User: What is the target, and where does the binder sit?
Target: MPRKAPLLPAAFALLVALPSPGEAAGDAEKGRQIAVDHCSRCHVVPDYDPYGGIDSTPSFRLLARRDDYLERFQTFFERPPHPVVVRIPGVEPPTDDPAFVATFQIQPEQVDDIVAYAKKLHAEQ
Starting nanobody: EVQLVESGGGLVQAGGSLRLSCVASGITGNIFQPAWYRQPPGNERDWVATIFLGETFYADSVKGRFTVSRDNAKNTLYLQMNSLEPEDTATYYCWDDFYNIWGQGTLVTVSS

Advisor: It is a c-type cytochrome from Pelagibius, possibly just one domain. The site is mostly loops, including target residues 54–58, 79–81 and 94–101, with helical residues such as Leu62, Arg72 and Val84. Numbering is sequential along each chain, not by an antibody scheme. All structures and outcomes here are computed, not measured.

User: The starting nanobody is our reference, the best design so far. How would F52N change its engagement with the target?

Advisor: Predicted engagement is about the same. In CDR2, Phe52 rests against target Cys42 and Pro81. Asparagine keeps only Pro81, which binder Phe57 now also reaches, so the ring seems dispensable.

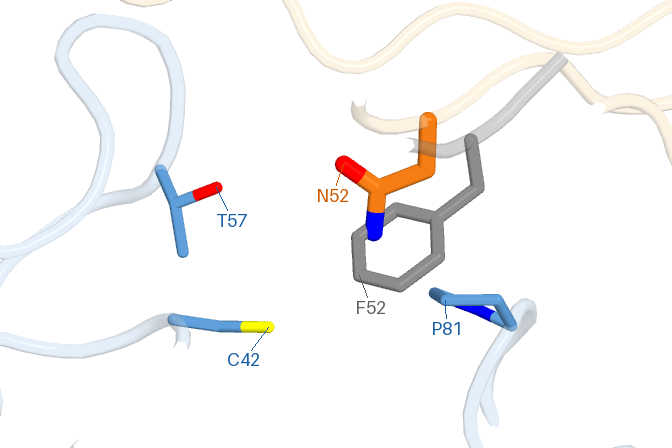
F52N with target Cys42, Thr57 and Pro81; the old side chain is gray, the new one orange and target residues blue. Here and below, any dashes link polar atoms that lie close in one sampled model; a bond that most other predictions lack is treated as absent in the text.

User: How does Q33E change affinity?

Advisor: The prediction is roughly unchanged. Gln33 in CDR1 hydrogen-bonds to the backbone of target Ser56. The glutamate variant cannot be placed reliably, so that bond's fate is unknown.

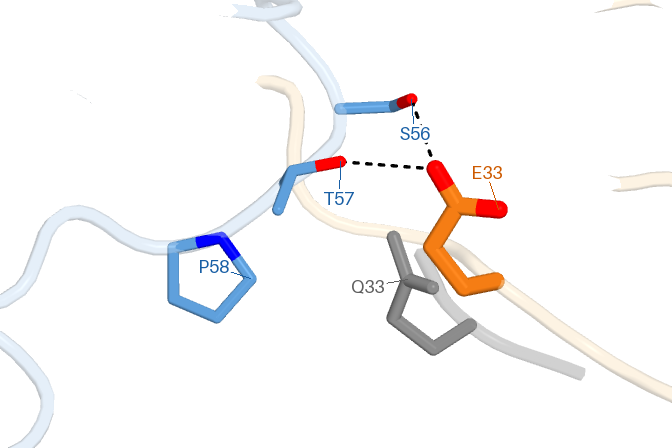
Q33E with target Ser56, Thr57 and Pro58.

User: What does I31L do to affinity?

Advisor: It reduces predicted affinity. Ile31 in CDR1 lies against target Pro58. Leucine is equally hydrophobic but branches farther out; with its pose uncertain, contacts cannot explain the loss.

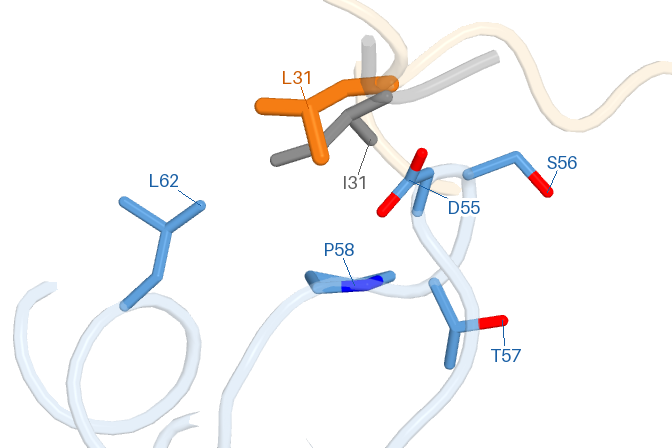
I31L with target Asp55, Ser56, Thr57, Pro58 and Leu62.

User: What's the binding outcome of L53I?

Advisor: No meaningful shift is predicted. Leu53 in CDR2 makes a hydrophobic contact with target Ile54. Isoleucine might do likewise, but the modelled complex is too uncertain to tell.

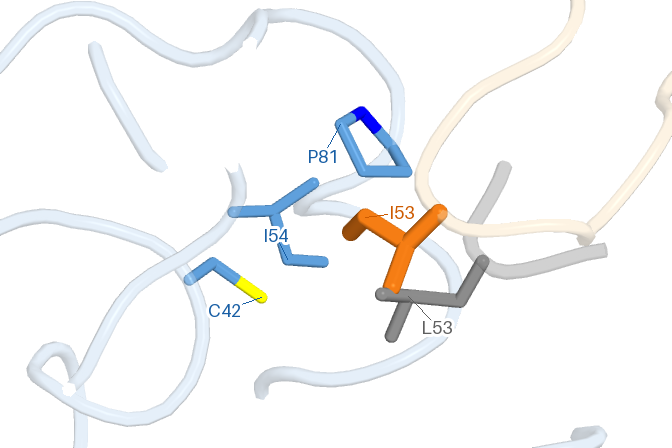
L53I with target Cys42, Ile54 and Pro81.

User: How would Q33N change engagement?

Advisor: It strengthens predicted engagement and becomes the reference. Asn33 keeps the hydrogen bond to the backbone of target Ser56, and its shorter amide may make it with less flexibility to give up. Elsewhere, binder Lys63 gains a salt bridge to target Asp96, while binder Phe98 stops packing against target Arg66.

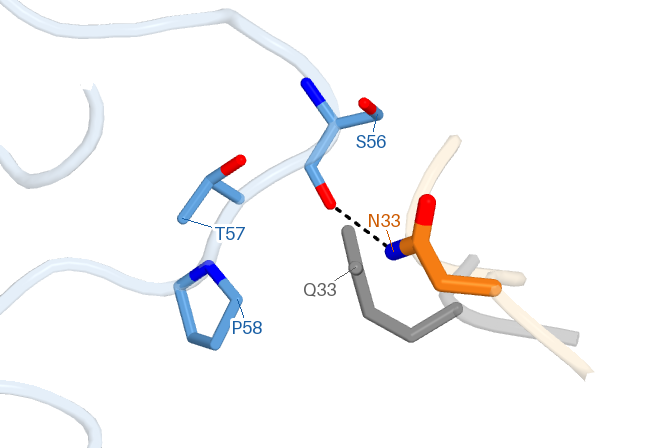
Q33N with target Ser56, Thr57 and Pro58.

User: How does I31M change affinity?

Advisor: It lowers predicted affinity sharply. A compact, branched side chain on target Pro58 becomes a long, flexible one. That may fit poorly, though no dependable pose emerges to show it.

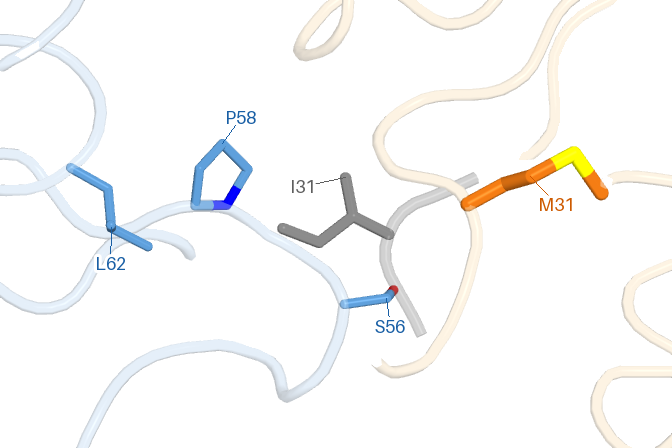
I31M with target Ser56, Pro58 and Leu62.

User: What does D97H do to affinity?

Advisor: It greatly reduces predicted affinity. Binder Asp97 in CDR3 forms salt bridges with target Arg72 and Arg79, and its backbone hydrogen-bonds to Arg72. The histidine variant's pose is unresolved, but losing a negative charge between arginines is a likely cause.

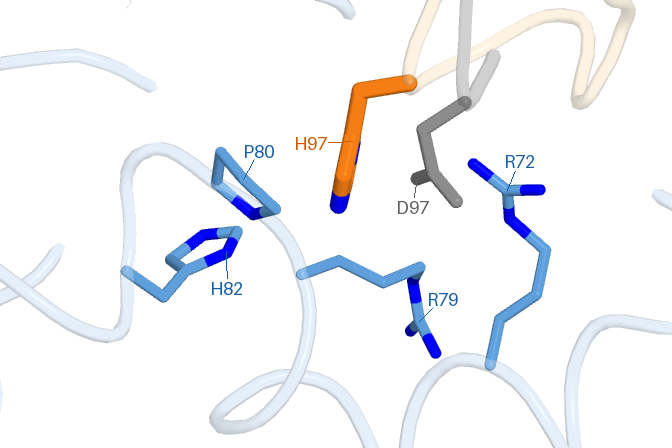
D97H with target Arg72, Arg79, Pro80 and His82.

User: What's the binding outcome of I31L, now with Asn33 present?

Advisor: No meaningful shift is predicted. Leucine keeps target Pro58 and adds Ser56 and Thr57. Binder Phe52 and Phe57 reach target Phe100, but Phe52 leaves target Cys42 and binder Phe98 leaves target Leu63. These trades may cancel. Leucine beats isoleucine in neither background, so Ile31 stays.

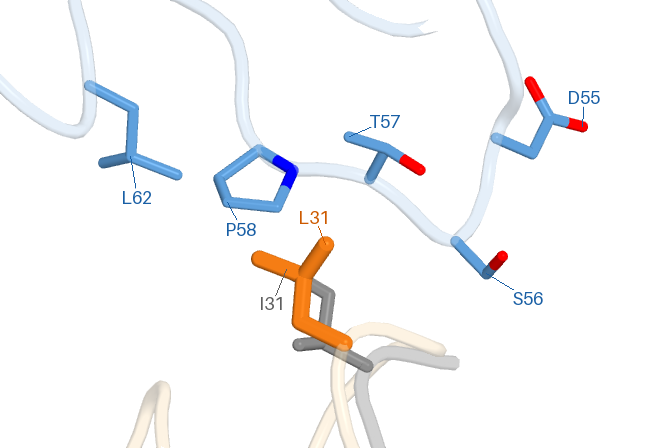
I31L, with the old binder laid onto the new pose, beside target Asp55, Ser56, Thr57, Pro58 and Leu62.

User: How would F52V change engagement?

Advisor: It greatly strengthens predicted engagement, making Q33N/F52V the reference. Valine keeps target Pro81 and gives up Cys42. The new contacts are in CDR1: binder Phe32 forms a backbone-to-backbone hydrogen bond with target Ser56, and Asn33 adds a hydrogen bond and packing there.

Removing the ring may let CDR1 settle closer. Asparagine was also small yet brought no gain, so valine's nonpolar, branched shape may matter, or the presence of Asn33 in this round.

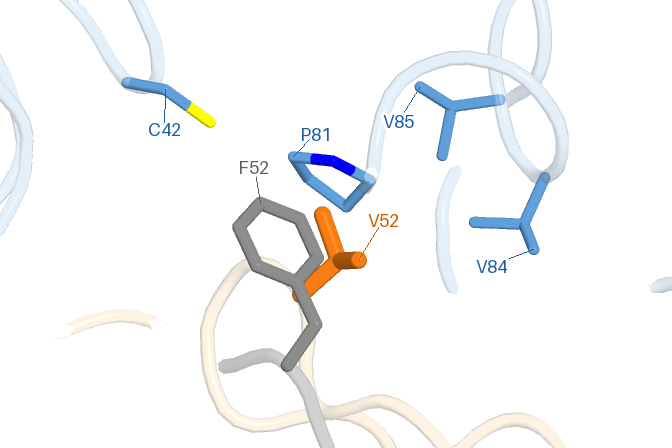
F52V with target Cys42, Pro81, Val84 and Val85.

User: How does N100Y change affinity?

Advisor: It lowers predicted affinity. Asn100 in CDR3 only grazes target Arg72, whereas tyrosine lies against it, and binder Asp97 loses its salt bridge to that arginine. Target Pro80 also trades binder Trp95 for Ala35, Tyr37 and Trp47. The added packing apparently fails to make up for the lost charge pair.

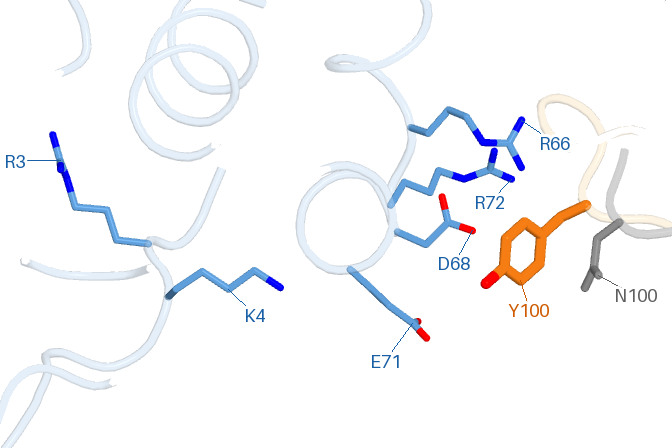
N100Y with target Arg3, Lys4, Arg66, Asp68, Glu71 and Arg72.

User: What does N33Y do to affinity?

Advisor: It reduces predicted affinity severely. Binder Asn33 fits against target Ser56 and hydrogen-bonds to it. Tyrosine yields no trustworthy pose, but its ring is plausibly too bulky for a spot that has accommodated glutamine and asparagine.

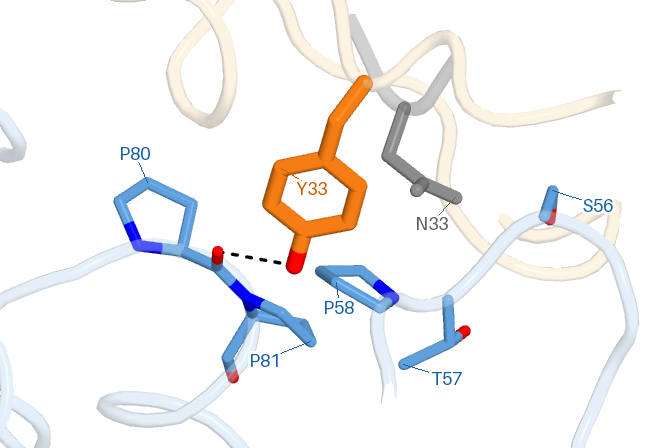
N33Y with target Ser56, Thr57, Pro58, Pro80 and Pro81.

User: What's the binding outcome of Y58N?

Advisor: A predicted improvement, so Q33N/F52V/Y58N becomes the reference. The backbone of this CDR2 residue keeps its hydrogen bond to target Thr95 and loses the one to target Asp97. Binder Glu55 gains contact with target Ala99, and binder Asp60 with target Asp96. Meanwhile, binder Lys63 loses its bonds to target Thr95, Asp96 and Asp97. The contacts do not clearly explain the gain, but those lysine salt bridges appear expendable.

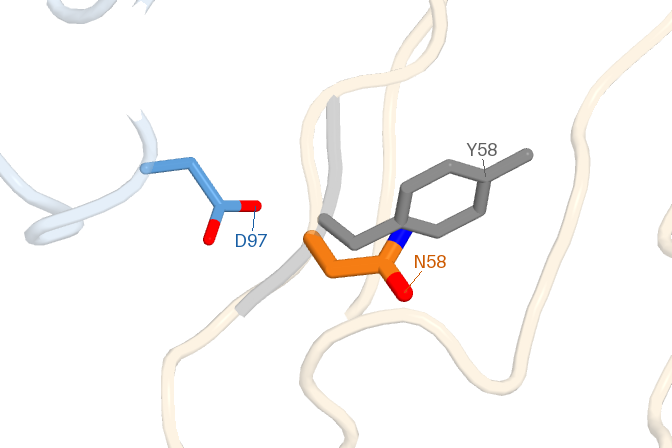
Y58N with target Asp97.

User: How would F32I change engagement?

Advisor: It greatly weakens predicted engagement. Binder Phe32 has a backbone hydrogen bond to target Ser56; isoleucine instead touches target Pro58, and the pose shifts. Binder Ile31 loses Pro58 and binder Asn30 loses target Asp55. New bonds from binder Asn33 to target Pro80 and binder Lys63 to target Asp96 do not compensate. The ring may help hold CDR1 in shape.

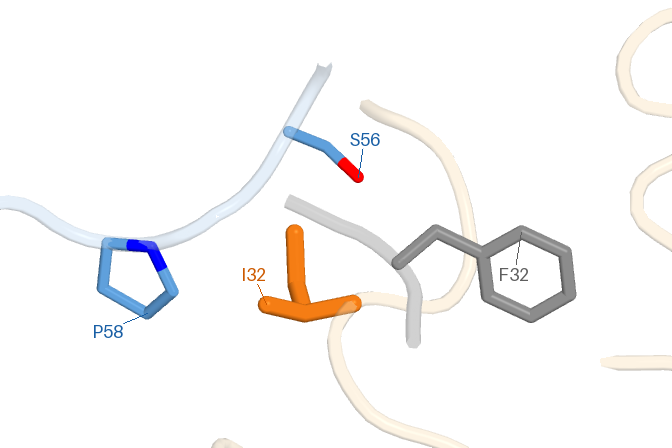
F32I with target Ser56 and Pro58.

User: How does F98Y change affinity?

Advisor: Predicted affinity stays about level, and Phe98 remains. This CDR3 ring sits among target Pro58, Leu62, Leu63 and Arg66, with its backbone hydrogen-bonded to Arg66 and Arg72. Tyrosine keeps all but Leu62, and binder Asp60 stops packing against target Asp96. The hydroxyl seems tolerated but finds no partner.

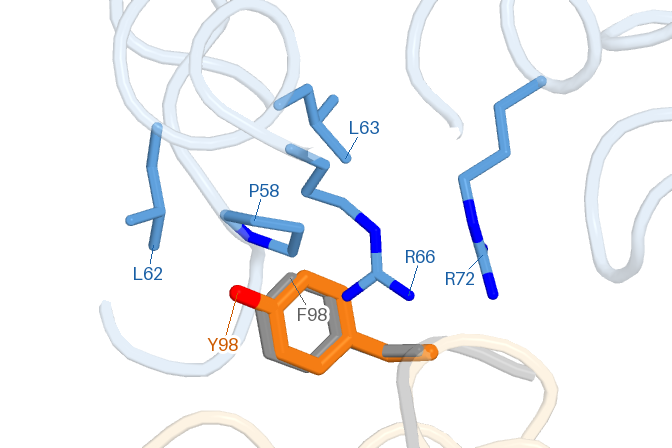
F98Y with target Pro58, Leu62, Leu63, Arg66 and Arg72.

User: What does F57W do to affinity?

Advisor: It reduces predicted affinity sharply. Phe57 in CDR2 covers target Val84, Ala99 and Val101. Tryptophan keeps these and adds target Thr95, which binder Trp47 loses. Binder Lys63 regains its salt bridge to target Asp97, but Asn33 loses its packing and a hydrogen bond at target Ser56. The larger ring may nudge the binder enough to loosen CDR1.

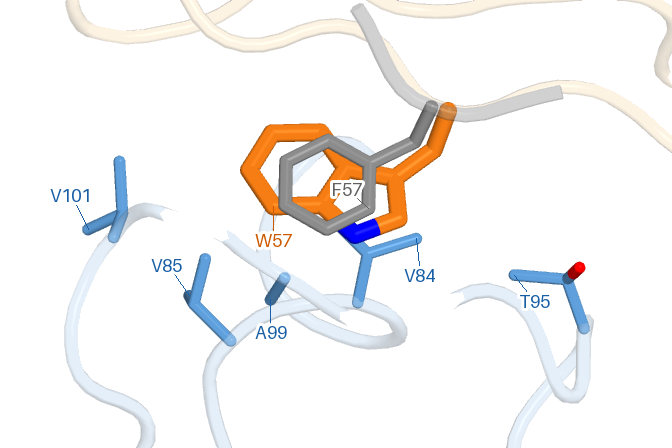
F57W with target Val84, Val85, Thr95, Ala99 and Val101.

User: What's the binding outcome of E55L?

Advisor: A predicted reduction. Glu55 in CDR2 lies along target Ala99, Phe100 and Val101, hydrogen-bonding to the backbone of the last two. Leucine keeps only Val101, which binder Leu53 loses. Binder Phe57 gains target Val85 and Lys63 pairs with target Asp97, without making up the loss. Despite its hydrophobic side chains, this target loop seems to need an acceptor for its backbone NH groups.

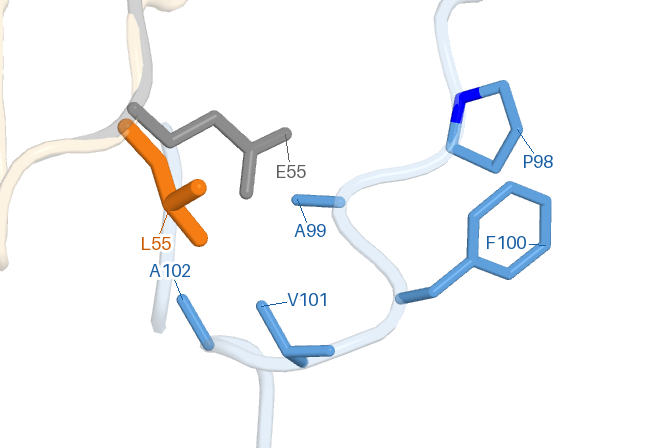
E55L with target Pro98, Ala99, Phe100, Val101 and Ala102.

User: How would D97H change engagement on the current reference?

Advisor: It greatly weakens predicted engagement here too, again without a reliable pose. Binder Asp97 pairs with target Arg72 and Arg79, and a mostly neutral histidine cannot supply that charge. The repeat suggests the need persists across these backgrounds.

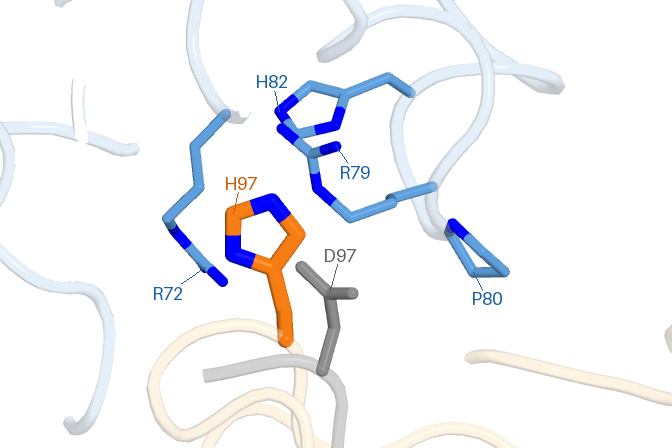
D97H with target Arg72, Arg79, Pro80 and His82.

User: Which design is best overall?

Advisor: Q33N/F52V/Y58N, which is predicted to bind far better than the start, with a confidently modelled interface.
Final sequence: EVQLVESGGGLVQAGGSLRLSCVASGITGNIFNPAWYRQPPGNERDWVATIVLGETFNADSVKGRFTVSRDNAKNTLYLQMNSLEPEDTATYYCWDDFYNIWGQGTLVTVSS

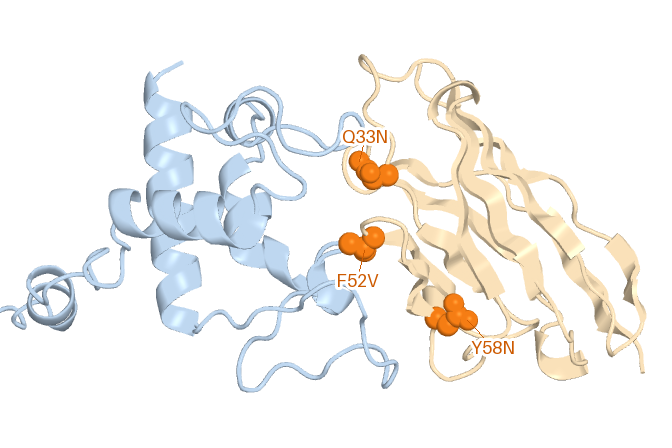
The whole final complex, with the target pale blue, the binder pale orange and side chains that differ from the start as orange spheres.

User: What does this target want from a binder?

Advisor: The predictions favor a CDR1 fitted closely to target Asp55 through Pro58, with a small amide at binder position 33, isoleucine at 31 and phenylalanine at 32. In CDR2 they favor a small hydrophobic residue at 52 against target Pro81, glutamate at 55 for the backbone of target Phe100 and Val101, phenylalanine at 57 over target Val84, and asparagine over tyrosine at 58. In CDR3 they favor aspartate at 97 between target Arg72 and Arg79, and phenylalanine or tyrosine at 98 beside target Pro58 and Leu63.

They disfavor bulkier side chains at binder positions 33, 57 and 100, methionine at 31, isoleucine at 32, and removing the carboxylate at 55 or 97. Extra packing brings no predicted benefit when it costs hydrogen bonds at target Ser56 or the salt bridge to target Arg72.